The starting design is a 63-residue, three-helix minibinder that lies against a largely helical surface of the flagellar protein FlaF from Hyphomicrobiales.

Target sequence: MQPGIQAYAKTQIQALSQRELEARALLKAASKLQWLKENWDPSVTVIEDPLSHNRKVWAIFLASATEPDCTLPPDARKNIIGLARFVINQCMKILFEPDVTKLDLLIEINQHIAAGLRGSTGSDVANLSAPAPGPEPLAATG

Starting design: RSIEDYDLGEMSLEEFGEAFEELRERGEGEELAERLLRQLAMLADSLSPADRERYRRAVREAA

Modelled complex:
Amino acid sequence: MQPGIQAYAKTQIQALSQRELEARALLKAASKLQWLKENWDPSVTVIEDPLSHNRKVWAIFLASATEPDCTLPPDARKNIIGLARFVINQCMKILFEPDVTKLDLLIEINQHIAAGLRGSTGSDVANLSAPAPGPEPLAATG
Amino acid sequence: RSIEDYDLGEMSLEEFGEAFEELRERGEGEELAERLLRQLAMLADSLSPADRERYRRAVREAA
């Protein structure tokens, strides 16, 4: 994040929009894998789409993290590449040798990361220890 | 073995899978994901403008 109050706010707004797109992609992939888990059929005509979709999502991250002009700190770049390669490889393993028990890990990776991308705003209502616990636990939705 | 003890960038694919399974079984998959999400959140801002546009479009198509 760059200094400067206005530059800071602008960067955060752009990051939220990008984070939402990333979270949506991850959650769509997780939902397709969850459907496959709940409707397990090892035939390639059933398993191919959810697994290939998840591979596509993670391939986007992998390709971007490996761009020559990418300025991620070296540790962050290595971690993203490593995780993406792992997820892609697991999807390929399941495609080649179907195994429903390997789906949970992939679903959880996507769900946890997507929740974190959104959840800093959605689930995180740490509300900063709000001294007035806001109202409303009641029927307040939201 | 805590999540900070894993050197995610230096692990082989097999080691990565084993570490994730261990952490998931202990209920610590959320903590690992939180470490990685901060790094993933930096990705778009770390790309050249042309690569960022391509990345954003690809992510939108996959969403």
């Amino acid at each position: 994040m760059q200094p400067g109050i206005q530059a800071y706010a602008k960067t955060q707004i752009q990051a939220l929009s990008q984070r939402e797109l990333e979270a949506r992609a991850l959650l769509k992939a997780a939902s397709k894998l969850q459907w496959l888990k709940e409707n397990w059929d090892p035939s390639v005509t059933v398993i191919e789409d959810p697994l290939s979709h998840n591979r596509k999502v993670w391939a986007i991250f992998l390709a971007s993290a490996t761009e020559p002009d990418c300025t991620l700190p070296p540790d962050a770049r290595k971690n993203i590449i490593g995780l993406a390669r792992f997820v892609i490889n697991q999807c390929m393993k399941i495609l080649f040798e179907p195994d429903v028990t390997k789906l949970d890990l992939l679903i959880e990776i996507n769900q946890h990361i997507a929740a974190g991308l959104r959840g800093s705003t959605g689930s995180d209502v740490a509300n900063l220890s709000a001294p007035a616990p806001g109202p409303e636990p009641l029927a307040a939705t939201g | 073995r805590s999540i900070e003890d894993y050197d995610l960038g230096e692990m082989s694919l097999e080691e990565f899978g084993e570490a994730f399974e261990e952490l998931r079984e202990r209920g610590e998959g959320e903590e690992l994901a939180e470490r990685l999400l901060r790094q993933l959140a930096m990705l778009a801002d770390s790309l050249s403008p042309a690569d960022r546009e391509r990345y954003r479009r690809a992510v939108r198509e996959a969403a």

Binder helix 1 sets L13, F16 and F20 against a patch that includes target L83, F86 and L105. Helix 2 runs from target H112 past F61 to the loop at T71, and helix 3 covers target L21, E22 and I60. All structures and binding changes described here are computational predictions, not experimental observations. Replacements always refer to the binder.

## Candidate 1

In A44→G + R60→V, the original alanine touches target Q18 and the arginine touches target L21. The variant shows poorer predicted binding than the starting design. Binder V60 still meets target L21, but G44 has no stable partner. Glycine may also loosen helix 2, although the two effects cannot be separated.

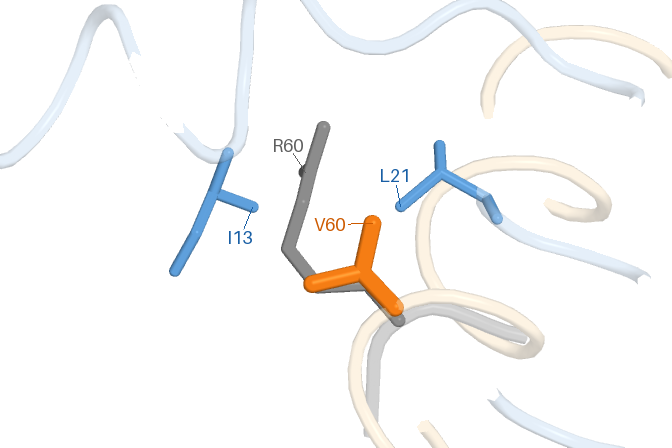
R60→V near target I13 and L21, with the old side chain gray, the new one orange and target residues blue. Throughout, dashed lines are the polar contacts of just the one model drawn; only those that persist from model to model count as bonds in the text.

## Candidate 2

L8→I + D45→L changes a loop leucine resting on target N79 and a helix 2 aspartate with no lasting target contact. The predicted consequence is greatly weakened binding. The binder cannot be placed reliably, so contacts offer no explanation.

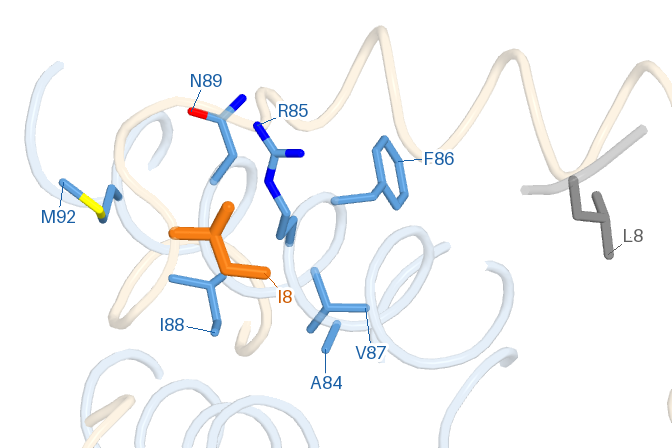
L8→I, overlaid on the earlier design's pose, with target residues including R85, F86 and N89.

## Candidate 3

Q39→L + A63→F replaces a glutamine that hydrogen-bonds to target N79 and touches A76 and I80, along with the terminal alanine beside target R24 and A25. With this pair, the binder likely ranks far below the running best. Its docking is uncertain, and neither replacement can be singled out.

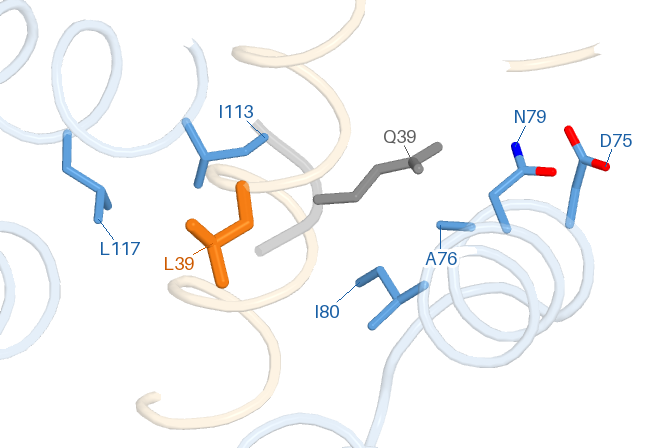
Q39→L with target A76, N79 and I80.

## Candidate 4

In G9→Y + A41→W, the loop glycine forms a backbone hydrogen bond to target N79, while the helix 2 alanine grazes target R19 and L117. In short, worse binding is expected. Binder Y9 lies against target K78 without that bond, and binder W41 reaches target R19 and S120. The lost bond or the added bulk may outweigh these contacts.

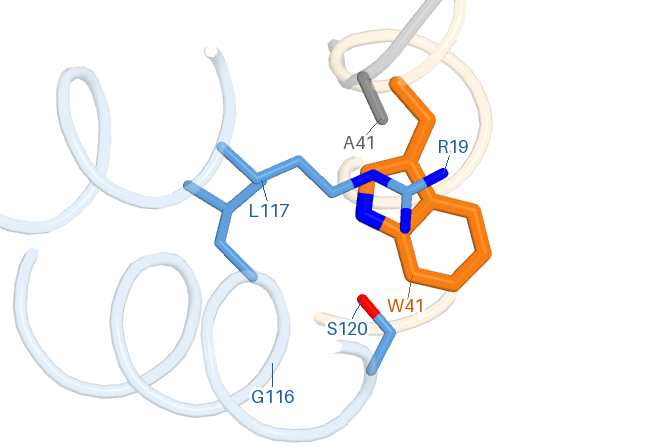
A41→W with target R19, G116, L117 and S120.

## Candidate 5

A44→R + R60→W alters the residues facing target Q18 and L21, respectively. The variant shows poorer modelled binding. Binder R44 forms a salt bridge with target E22 and W60 stays on target L21, but binder Q39 loses its hydrogen bond and helix 1 sheds some packing. These losses may outweigh the new ion pair; removal of binder R60, shared with candidate 1, is another possible cause.

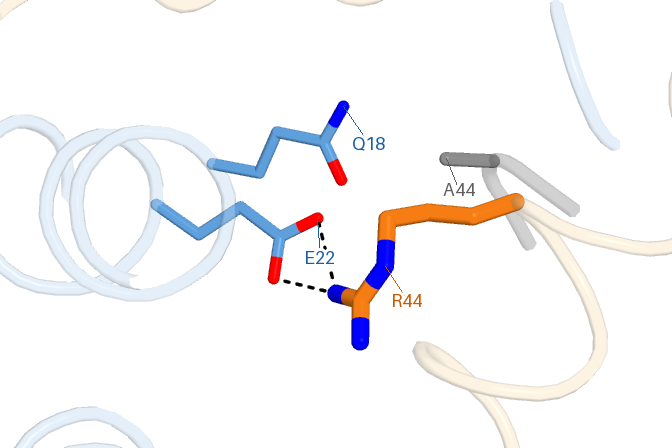
A44→R with target Q18 and E22.

## Candidate 6

Q39→F alone replaces the helix 2 glutamine lying against target A76, N79 and I80. The computed consequence is preserved binding, and the starting design remains the running best. The ring keeps all three neighbours, perhaps making up for the missing hydrogen bond with nonpolar surface. Loss of that bond alone is therefore unlikely to explain candidate 3.

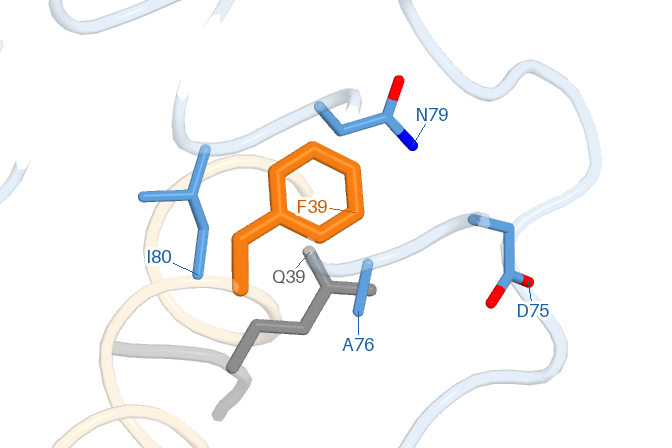
Q39→F with target D75, A76, N79 and I80.

## Candidate 7

L8→F + A58→L enlarges side chains that touch target N79 and I60, respectively. With both, the binder is predicted to rank alongside the running best, and the pair is not retained. Each position keeps its partner, while binder F16 leaves target G82. The extra bulk apparently finds little more to bury.

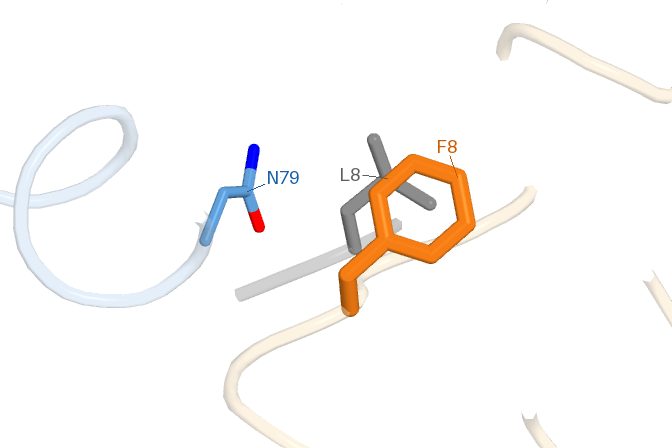
L8→F with target N79.

## Candidate 8

L37→G removes a helix 2 side chain that rests on target G116. In brief, the prediction is better binding, and this becomes the running best. Binder G37 only skims target I113, G116 and L117, but binder L40 now reaches target I80 and L117, while binder Q39 and M42 lose some packing. Removing the leucine plausibly lets the helix settle closer, offsetting glycine's usual cost in a helix.

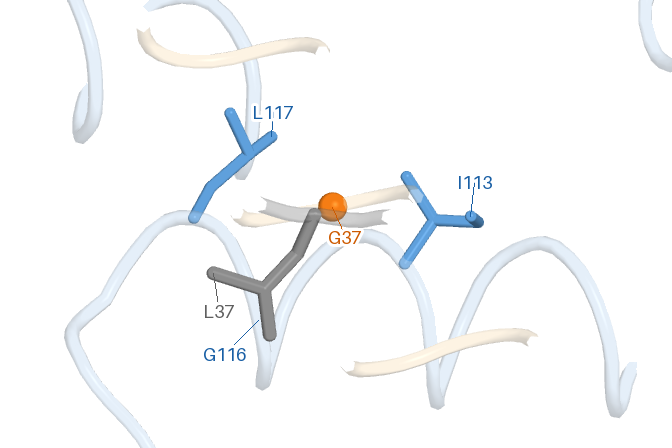
L37→G with target I113, G116 and L117.

## Candidate 9

M42→L changes a helix 2 methionine in contact with target P73. The variant shows essentially unchanged predicted binding and is set aside. Leucine keeps the proline contact, suggesting that either nonpolar side chain serves. Elsewhere, binder R60 leaves target L21, and binder A62 loses its backbone hydrogen bond to target H53.

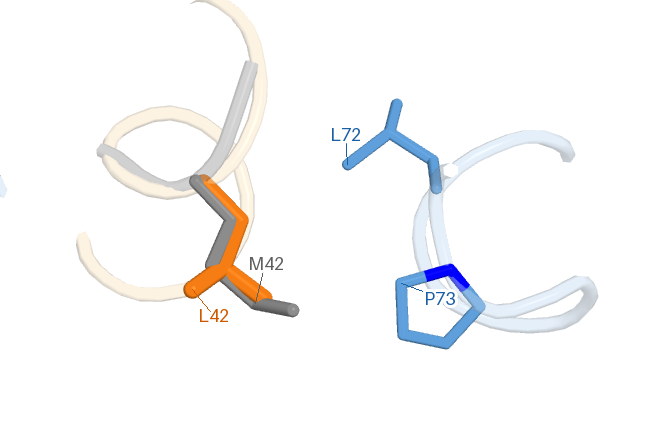
M42→L with target L72 and P73.

## Candidate 10

L43→H replaces a helix 2 leucine nestled among target S64, A65 and L72. The modelled consequence is sharply weakened binding. Histidine keeps these neighbours, touches target I80 and hydrogen-bonds to target S64. Burying a polar ring in this mostly nonpolar site probably costs more than the bond returns.

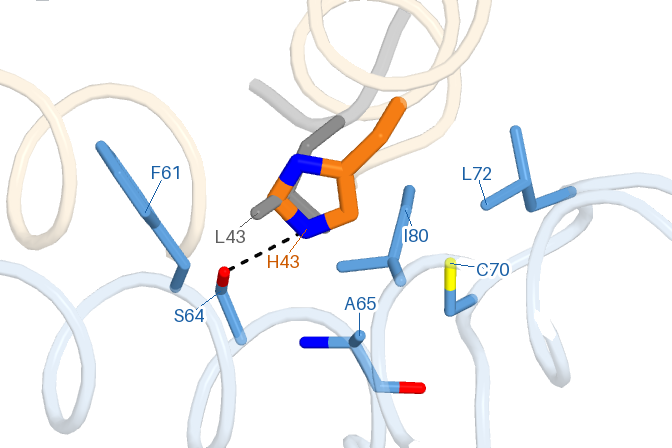
L43→H with target F61, S64, A65, L72 and I80.

## Candidate 11

G9→N adds a side chain to a loop residue that, in the running best, only brushes target K78. With it, the binder likely ranks level with the running best, so glycine stays. The asparagine lies against target K78, a contact perhaps too exposed to matter, and binder R60 parts from target L21.

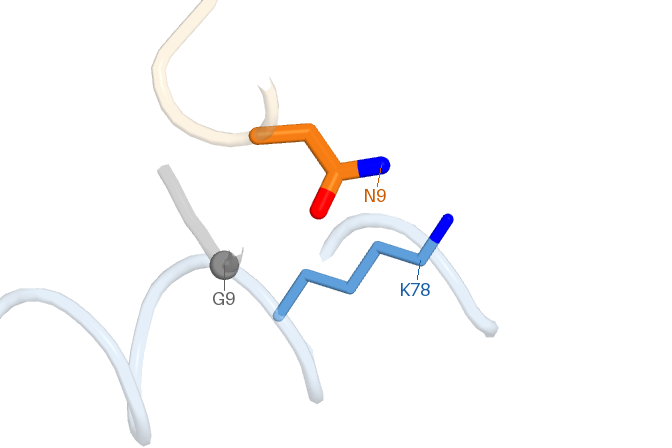
G9→N with target K78.

## Candidate 12

In F16→I + A33→L, the phenylalanine covers target G82, L83 and F86, and the alanine meets target H112 and I113. In short, better binding is predicted, and both are carried forward. Binder L33 extends to target I109, which binder F20 releases. Binder I16 gives up target L83, now contacted by binder L8 and F20, and the L8 backbone hydrogen-bonds to target N79. The hydrophobic patch seems to repack more favorably, though neither replacement is tested alone.

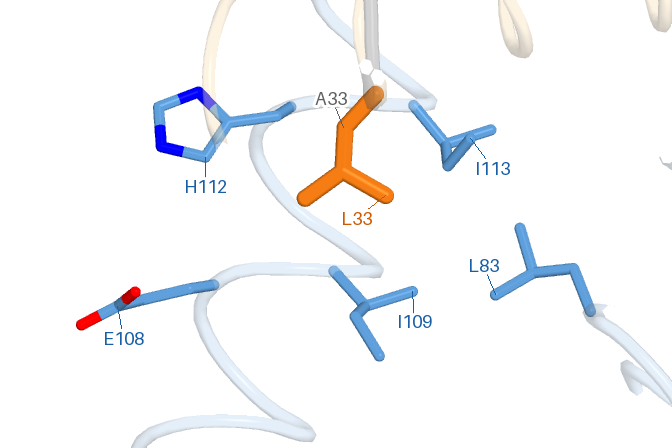
A33→L with target L83, I109, H112 and I113.

## Candidate 13

L13→Y + A41→V changes a leucine on target R85, F86 and N89 and an alanine on target R19. The variant shows about the same computed binding and is not kept. Binder Y13 trades target R85 for Q90 and K93, hydrogen-bonding to Q90, and binder V41 adds target L117. These gains may be balanced by losses, including the contact between binder I16 and target G82.

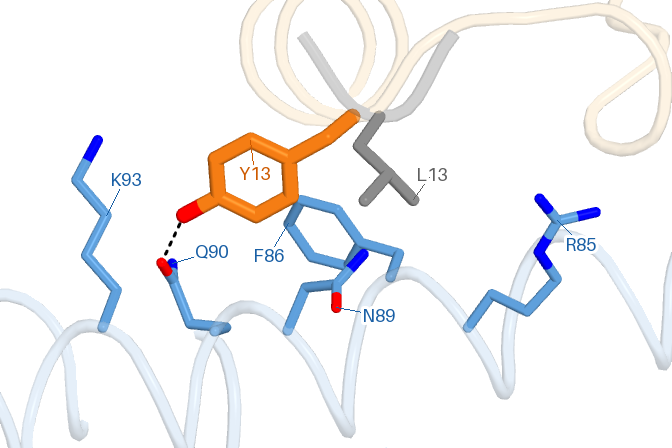
L13→Y with target R85, F86, N89, Q90 and K93.

## Candidate 14

D7→R + G29→L replaces a loop aspartate in marginal contact with target N79 and a helix 2 glycine without a stable target partner. The predicted consequence is strengthened binding, giving a new running best. Binder R7 forms a salt bridge with target D75, L29 grazes target L105 and E108, and binder F20 regains target I109. Charge complementarity, a steadier helix 2 or both could be responsible.

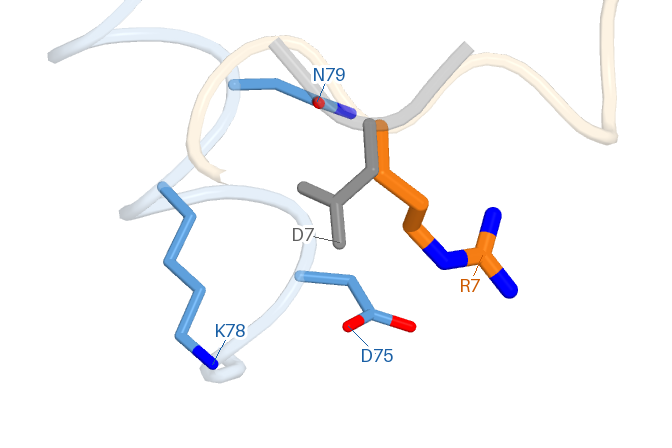
D7→R with target D75, K78 and N79.

## Candidate 15

A58→R lengthens a helix 3 side chain facing target I60. With it, the binder is expected to rank alongside the running best, which is retained. Arginine keeps the contact, binder R54 pairs with target E67, and binder R56 hydrogen-bonds to target Q18. Such polar contacts may add little where water competes for them.

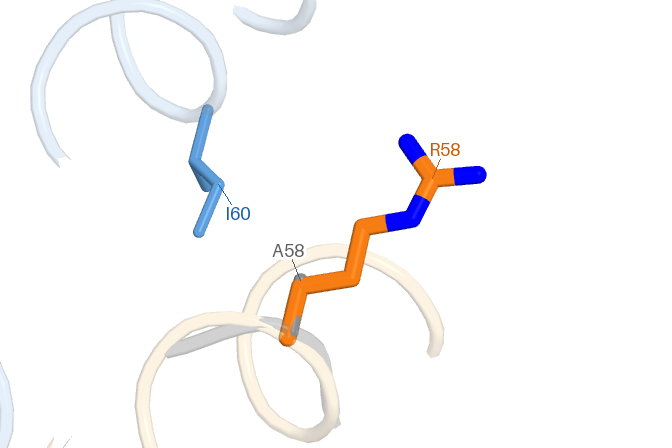
A58→R with target I60.

## Candidate 16

A44→N replaces the helix 2 alanine next to target Q18. In brief, no real change in binding is predicted, and alanine stays. Asparagine preserves the Q18 contact, unlike glycine and arginine earlier, which may explain why it is tolerated; those candidates, however, also replaced binder R60.

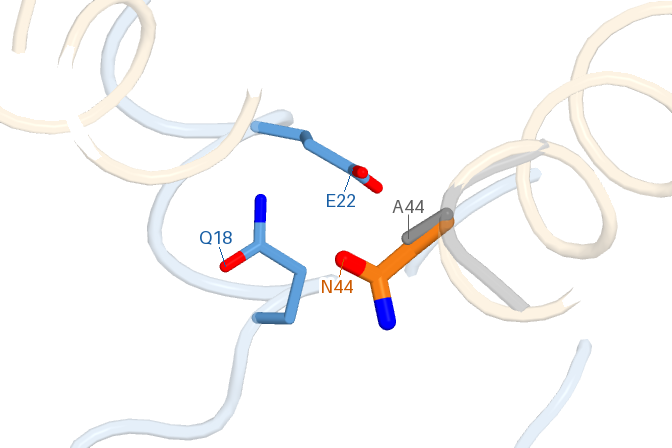
A44→N with target Q18 and E22.

## Overall best design and target preferences

The overall best is candidate 14, which carries D7→R + F16→I + G29→L + A33→L + L37→G. It is predicted to bind far better than the starting design, with a confidently modelled interface.

Final design: RSIEDYRLGEMSLEEIGEAFEELRERGELEELLERLGRQLAMLADSLSPADRERYRRAVREAA

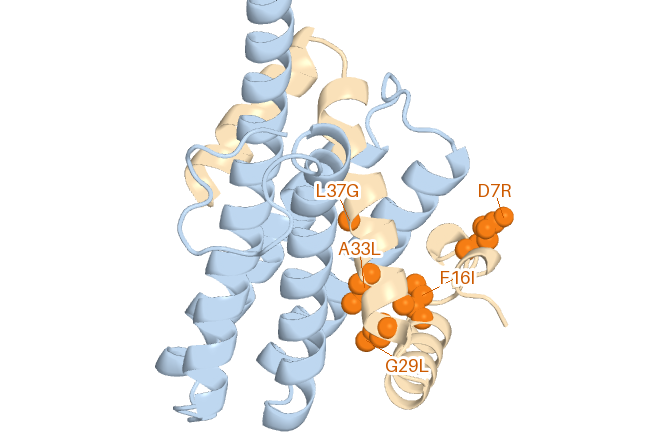
The final complex, with the target pale blue, the binder pale orange and side chains that differ from the start as orange spheres.

The predictions favor a closely fitted hydrophobic face. Binder L8, L13, I16, F20 and L33 cover the patch around target L83, F86, L105, I109 and I113, while binder L40 and L43 engage the region of target F61, L72 and I80. Glycine is preferred to leucine at binder position 37, opposite target G116. Polar contacts flank this face: binder R7 with target D75, binder R24 with target E108, binder S46 with target T71, and binder Y55 with target E22. Support for I16 with L33, and for R7 with L29, applies only to the pairs.

Binder positions 39, 42, 44 and 58 accept some alternatives without predicted gain. The clearest thing to avoid is histidine in place of the nonpolar L43. The pairs L8→I + D45→L and Q39→L + A63→F are also strongly disfavored, as are, less severely, G9→Y + A41→W and both pairs that alter positions 44 and 60. An added hydrogen bond or salt bridge does not by itself ensure better predicted binding; the fit of the surrounding packing appears to matter more.